Target: a PqqD family protein from Mycoplasmatota, possibly a single domain of it.

Target sequence: MKIKSDYVIKSIGEDIVVVPVKDEAVRFNGIISLNKTGQFLFKTLQNYDLEEGDLLKIVLDTYDVDEARAKKDIHTFIKKCQKHGLFN

Starting nanobody, numbered sequentially along the chain: QVQLVESGGGLVRTGGSLRLSCAASGSISSHSIMKWYRQAPGLQREWIATITPGGRVQYASSVEGRFTGSRENEETVYLYLNNLEPEDTAVYYCEVVIPRIMRTYWGQGTQVTVSS

The two are predicted to dock like this:
Amino acid sequence: MKIKSDYVIKSIGEDIVVVPVKDEAVRFNGIISLNKTGQFLFKTLQNYDLEEGDLLKIVLDTYDVDEARAKKDIHTFIKKCQKHGLFN
Amino acid sequence: QVQLVESGGGLVRTGGSLRLSCAASGSISSHSIMKWYRQAPGLQREWIATITPGGRVQYASSVEGRFTGSRENEETVYLYLNNLEPEDTAVYYCEVVIPRIMRTYWGQGTQVTVSS
């Protein structure tokens, strides 16, 4: 899995959102809000082609979170990216 | 602080094989992405393989089918070079990417020379 280079993270107020580059879709209900873990996963998957097992290892290194919670957060993030067509 | 040591390079004949290793030293206790590059004389450095934390390997088309990467553990990866040709002559480099701190480190390289 790798996130398309056609998307960037932007700060809008206190929120962090994913927006398309050079696309009218910025005006539509395609905007995705990310928490801190989501931002990290987005940046990581934009640079590297990784699978869920890889991401789990990286998240457990990065955050003080149990494995069950990390798996759920990663799975939720991946489903959100799939729904909005963010993967190559 | 991470230090990388590549080893296993040398002189081999066309059709020969080598095993390169890259060992990270220091306290890395982190899962990493480890990558292999090579640089032939007069050419730009070329990406050849990426080894993910889970041990999955991605290859450049130029080496796919001939080279095999593997992960021994969190600190050590291998690159098996098979059916070597003179065009494979290069300094082979290892790069480690540590996503937790968004940092990368490079080794000093190991020379591979393939004689005709």
């Amino acid at each position: 899995m790798k996130i398309k280079s056609d998307y960037v993270i932007k700060s809008i107020g206190e929120d962090i959102v994913v927006v398309p580059v050079k696309d009218e879709a910025v005006r539509f209900n395609g905007i995705i809000s990310l928490n801190k873990t989501g931002q990290f996963l987005f940046k990581t998957l934009q640079n590297y082609d990784l699978e869920e097992g890889d991401l789990l290892k990286i998240v457990l290194d990065t955050y003080d979170v149990d494995e069950a919670r990390a798996k759920k957060d990663i799975h939720t993030f991946i489903k959100k990216c799939q729904k909005h067509g963010l993967f190559n | 602080q991470v230090q990388l040591v590549e080893s296993g390079g040398g002189l081999v004949r066309t059709g020969g094989s080598l095993r390169l290793s890259c060992a990270a030293s220091g306290s890395i206790s982190s899962h990493s992405i480890m990558k292999w590059y090579r640089q032939a004389p007069g050419l730009q450095r070329e990406w050849i393989a990426t080894i993910t934390p889970g041990g999955r390997v991605q290859y450049a088309s130029s080496v796919e089918g001939r080279f095999t990467g593997s992960r021994e553990n969190e600190e050590t990866v291998y690159l098996y070079l098979n059916n070597l040709e003179p065009e494979d002559t290069a300094v082979y480099y290892c790069e480690v990417v540590i996503p937790r701190i968004m940092r990368t480190y490079w080794g000093q390289g190991t020379q591979v020379t393939v004689s005709s």

All structures and binding outcomes here were predicted by a model, not measured.

## Mutant 1: R56I+V97S+R100T

Nanobody Arg56 (CDR2) formed salt bridges with target Asp49, Glu51 and Asp54. In CDR3, Val97 lay against target Tyr48, and Arg100 against Asp61 and Thr62. The mutant was far less likely to bind, by the model, and the starting design remained the current lead. No reliable complex emerged; removing a positive charge from an acidic cluster was one plausible cause.

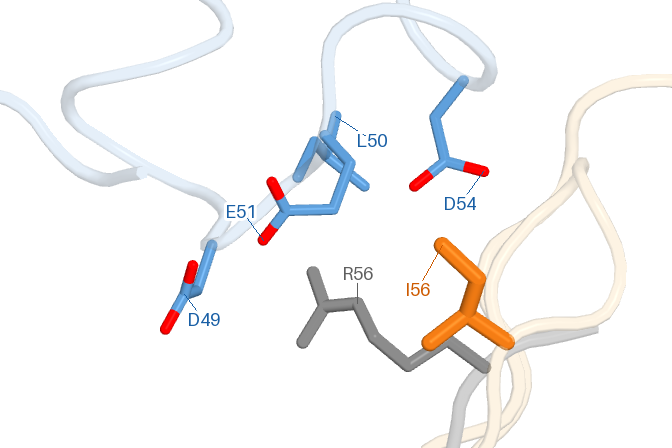
R56I near target Asp49, Glu51 and Asp54, with the old side chain gray, the new one orange and target residues blue. Dashes in these pictures mark polar contacts in a single prediction; some don't hold up in repeat predictions, and the text doesn't count them.

## Mutant 2: Q58E+R100G

Gln58 (CDR2) hydrogen-bonded to the target's Asp49 backbone, while Arg100 rested on Asp61 and Thr62. The substitutions were predicted to weaken binding and were dropped. Glu58 put a negative charge beside Asp49, and Gly100 only grazed target Phe40 and Thr62. Repulsion and lost packing may both have contributed.

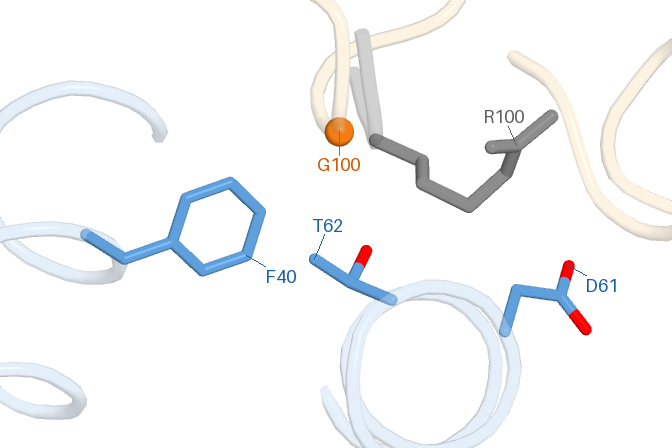
R100G with target Phe40, Asp61 and Thr62.

## Mutant 3: S30A+P53G+R56F

Ser30 (CDR1) brushed target Asp61, Pro53 (CDR2) sat against target Asp54, Lys57 and Ile58, and Arg56 engaged the acidic cluster. This mutant came out far behind in the prediction and was discarded. The model could not place it reliably. Glycine may have loosened CDR2, and phenylalanine could not replace the salt bridges.

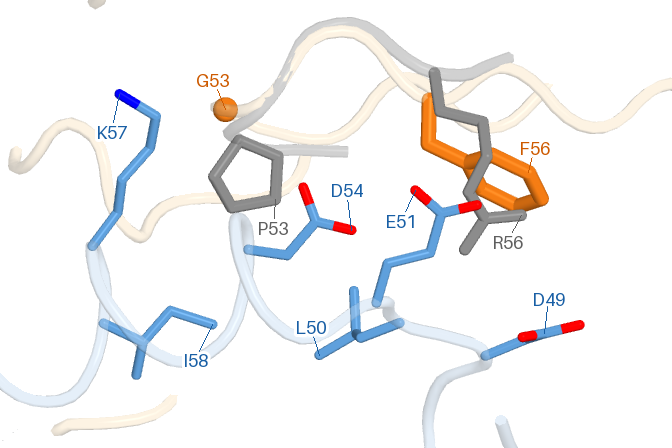
R56F and P53G laid onto the earlier pose, by target Asp49, Glu51, Asp54 and Ile58.

## Mutant 4: H31S

His31 (CDR1) touched target Lys57 and hydrogen-bonded to Asp61. Serine was predicted to strengthen binding, and this mutant became the current lead. Ser31 kept a hydrogen bond to Asp61 and also reached Ile58. Asp61 gained a hydrogen bond from nanobody Ser29 and a salt bridge from Arg100, suggesting that the smaller residue let both loops settle around it.

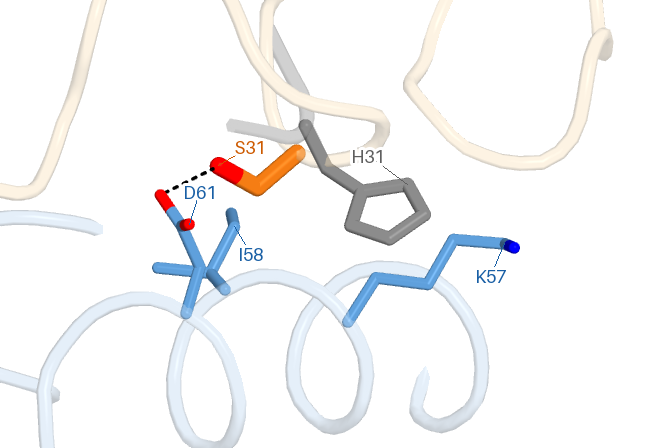
H31S with target Lys57, Ile58 and Asp61.

## Mutant 5: G54Q+P99V

The backbone of Gly54 (CDR2) hydrogen-bonded to target Asp54, and Pro99 (CDR3) touched target Ile58. The pair came out ahead in the prediction and was carried forward. Gln54 kept that bond, added one to the Asp54 backbone, and lay along target Gly53 and Lys57. Val99 met Phe40, Thr44 and Ile58, a largely nonpolar surface suited to valine. Either wider footprint could have explained the gain.

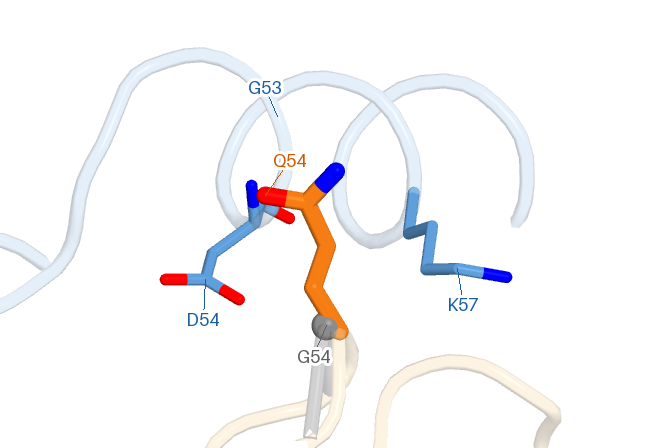
G54Q with target Gly53, Asp54 and Lys57.

## Mutant 6: R100N

Arg100 paired with target Asp61 and leaned on Thr62. With asparagine, the nanobody was less likely to bind, by the model, so arginine stayed. Asn100 reached only Thr62, and nanobody Met102 lost contact with target Lys43. This single substitution suggested that arginine's length and charge mattered.

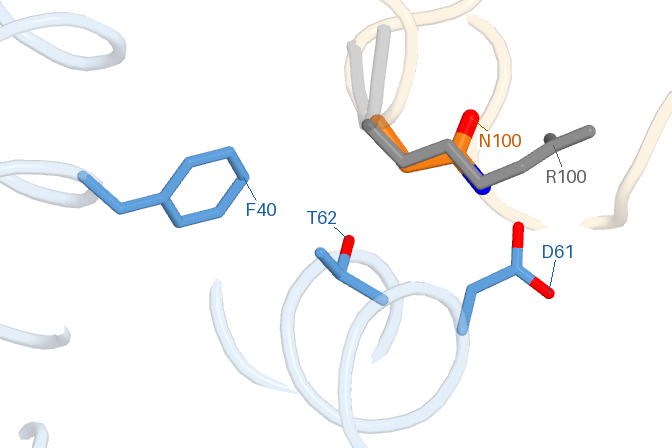
R100N with target Phe40, Asp61 and Thr62.

## Mutant 7: S29D+Q58E+V97N

Ser29 (CDR1) hydrogen-bonded to target Asp61, Gln58 to the Asp49 backbone, and Val97 touched Tyr48. The mutant fell behind the current lead in the prediction and was set aside. Asn97 still met Tyr48, but Asp29 and Glu58 faced like charges at Asp61 and Asp49, and Arg100 lost its salt bridge. Repulsion probably outweighed new hydrogen bonds from nanobody Ser30 and Ser31.

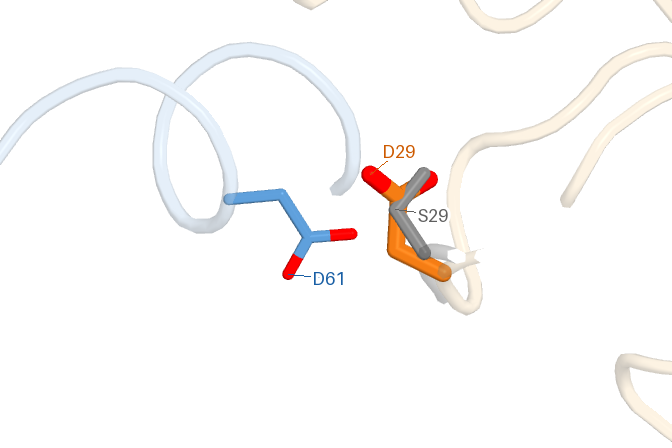
S29D beside target Asp61.

## Mutant 8: I33Y+P53R+Q54W

Ile33 (CDR1) lay against target Tyr48 and Leu50. Pro53 and Gln54 covered the target helix around Asp54 and Lys57. Binding was predicted to weaken sharply, and none of the substitutions was kept. No trustworthy pose was found, perhaps because the larger side chains crowded a close-fitting surface.

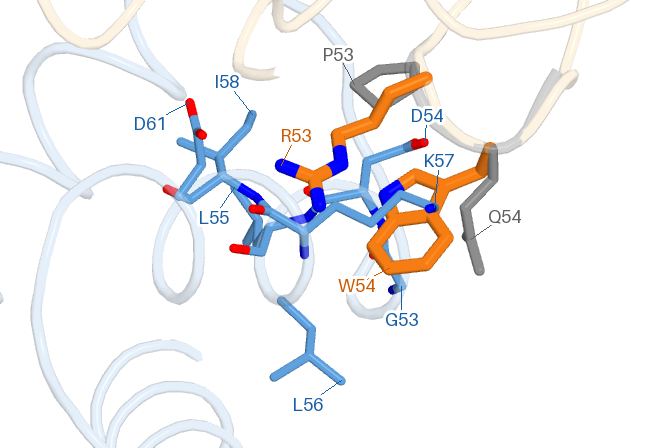
Q54W and P53R laid onto the earlier pose, by target Gly53, Asp54, Lys57 and Ile58.

## Mutant 9: M34R+T52K+M102F

Met34 (CDR1) had no stable target contact. Thr52 (CDR2) touched target Leu50 and hydrogen-bonded to Asp54, and Met102 (CDR3) met Phe40 and Lys43. By the model, this mutant was more likely to bind, and it became the current lead.

Lys52 formed salt bridges with target Asp49 and Glu51 and bonded to the Asp49 backbone, while nanobody Arg56 and Gln58 lost their bonds to that backbone. Phe102 spread over target Phe40, Lys43, Thr44 and Tyr48, and Val99 also reached Tyr48. Charge pairing and aromatic packing were both plausible reasons, whereas Arg34 made no lasting contact.

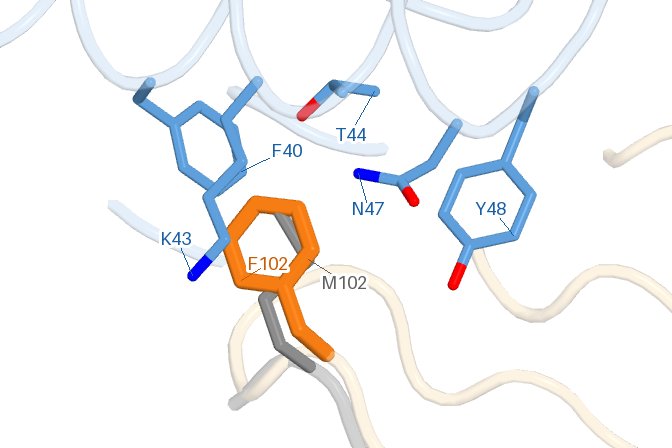
M102F with target Phe40, Lys43, Thr44 and Tyr48.

## Mutant 10: I33F+R100Q+F102L

Ile33 touched target Tyr48 and Leu50, Arg100 paired with Asp61, and Phe102 covered the patch around Phe40. The prediction put this mutant far behind, and it was dropped. Phe33 missed Leu50, Gln100 bonded to Thr62 but lost the salt bridge, and Leu102 met only Asn47 and Tyr48. Nanobody residues 31, 53 and 54 also shed contacts, suggesting a broadly loosened interface.

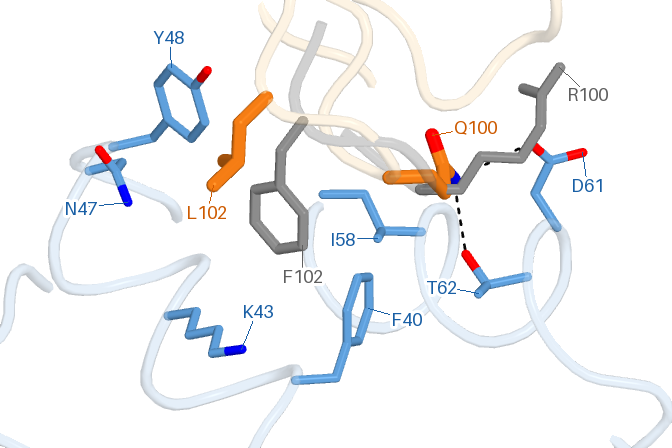
F102L and R100Q with target Phe40, Tyr48, Asp61 and Thr62.

## Mutant 11: Q58K+T104S

Gln58 hydrogen-bonded to target Asp49, and Thr104 (CDR3) had no stable contact. Predicted binding was about unchanged, so the current lead stood. Lys58 formed a salt bridge with Asp49, and Ser104 likewise made no lasting contact. With Lys52 already paired there, another positive charge may have added little.

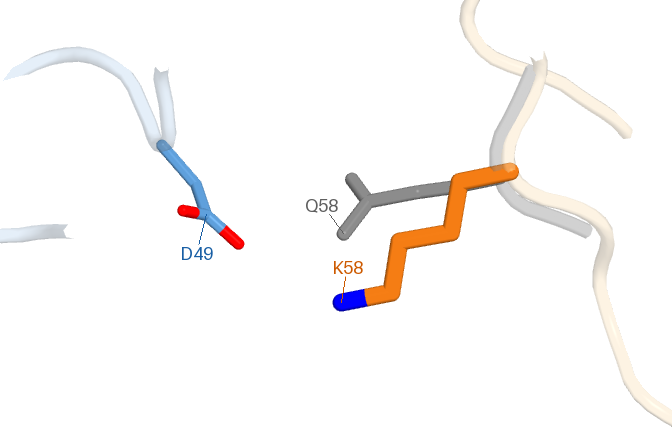
Q58K beside target Asp49.

## Mutant 12: V97I

Val97 rested against target Tyr48. Isoleucine came out about level in the prediction and was not adopted. It touched the same tyrosine, so its extra carbon apparently found nothing new.

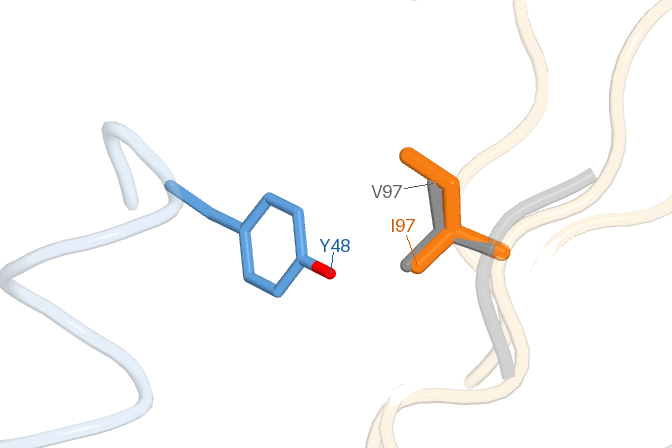
V97I beside target Tyr48.

## Mutant 13: K52S+V99I

Lys52 bridged target Asp49 and Glu51, and Val99 touched Thr44, Tyr48 and Ile58. The pair was predicted to weaken binding and was not kept. Ser52 hydrogen-bonded to target Asp54 instead, and Ile99 lost Tyr48. Nanobody Arg56 gained a salt bridge with Asp54, but this seemingly did not offset the losses.

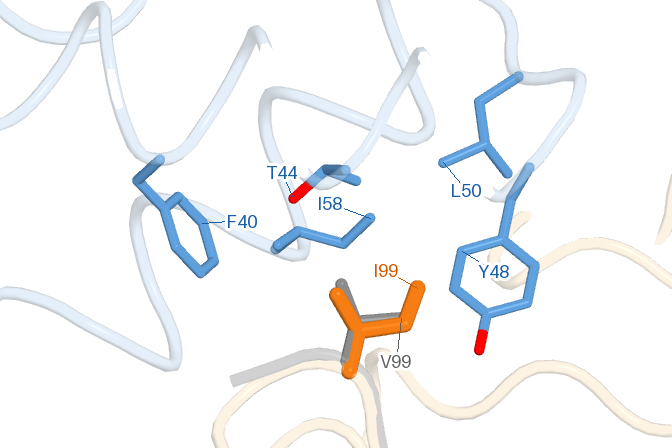
V99I with target Thr44, Tyr48 and Ile58.

## Mutant 14: S30D+P53K

Ser30 hydrogen-bonded to target Lys57, and Pro53 sat against Asp54, Lys57 and Ile58. The model rated the mutant far less likely to bind, leaving the current lead in place. Without a reliable pose, contacts could not explain this. Every mutant that replaced Pro53 fared similarly, though each carried other substitutions.

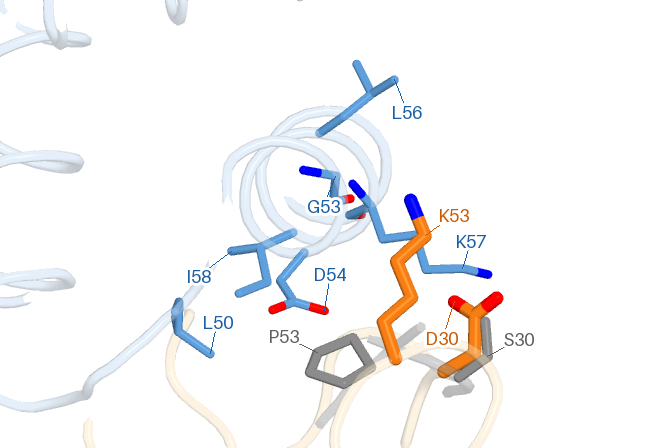
P53K and S30D laid onto the earlier pose, by target Asp54, Lys57 and Ile58.

## Mutant 15: K52D+Q58F

Lys52 paired with target Asp49 and Glu51, and Gln58 hydrogen-bonded to Asp49. These substitutions were predicted to weaken binding greatly and were discarded. No dependable complex formed. Asp52 would probably have repelled the acidic loop, and phenylalanine could not supply glutamine's hydrogen bond.

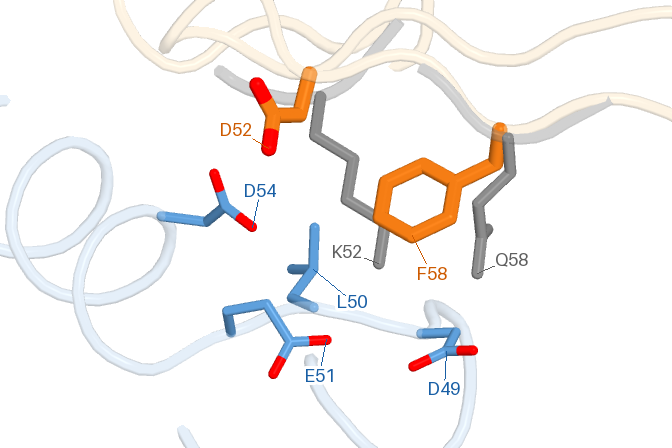
K52D and Q58F laid onto the earlier pose, by target Asp49, Glu51 and Asp54.

## Mutant 16: F102W

Phe102 covered target Phe40, Lys43, Thr44 and Tyr48. Tryptophan left predicted binding about the same, and phenylalanine stayed. Trp102 lost Tyr48, while nanobody Val99 gained contact with Phe40 and Arg100 with Asp61, apparently an even trade.

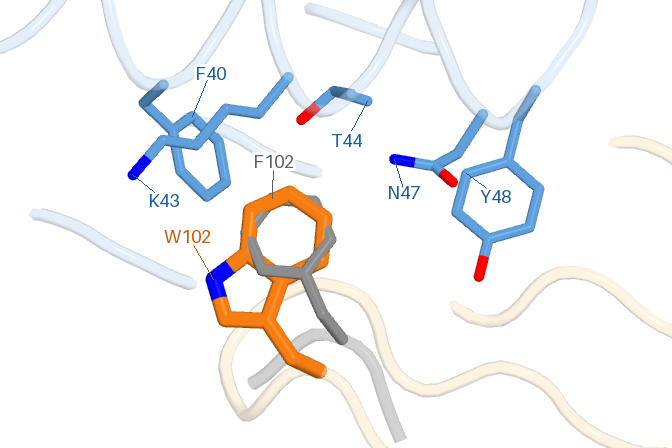
F102W with target Phe40, Lys43, Thr44 and Tyr48.

## Final design

Mutant 9 was the best overall, carrying H31S+M34R+T52K+G54Q+P99V+M102F. It came out far ahead of the starting nanobody in the prediction, with a confidently modelled interface.

Final sequence: QVQLVESGGGLVRTGGSLRLSCAASGSISSSSIRKWYRQAPGLQREWIATIKPQGRVQYASSVEGRFTGSRENEETVYLYLNNLEPEDTAVYYCEVVIVRIFRTYWGQGTQVTVSS

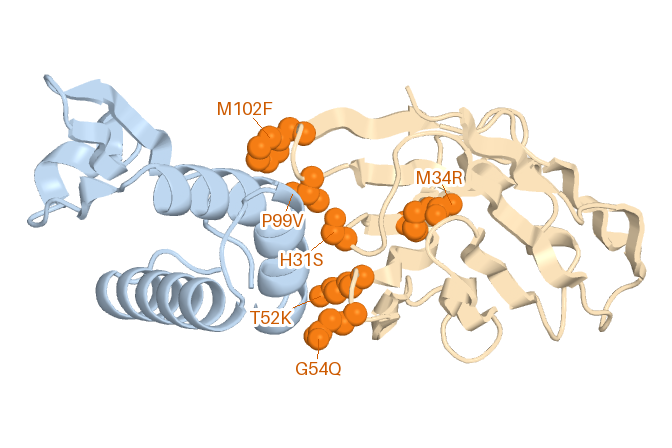
The final complex, with the target pale blue, the nanobody pale orange and side chains that differ from the start as orange spheres.

## What the predictions favored

At the target's acidic Asp49 and Glu51, the predictions favored lysine at nanobody position 52 and a hydrogen-bond donor, glutamine or lysine, at 58. Around target Asp61, they favored serine at 31 and arginine at 100, the two preferences isolated by single substitutions, with Ser29 adding a hydrogen bond. Pro53 and Gln54 fitted the target helix at Asp54 and Lys57.

On the largely nonpolar surface of target Phe40, Thr44, Tyr48, Leu50 and Ile58, they favored branched aliphatic residues at nanobody positions 33, 97 and 99, and an aromatic ring at 102. Extra size at 97 or 102 brought no predicted gain.

They disfavored acidic residues at nanobody positions 29, 52 and 58, shortening Arg100, replacing Pro53, aromatic bulk at 33, and removing Arg56 while it held the acidic cluster. Most of these warnings came from combined substitutions, so individual blame remained uncertain.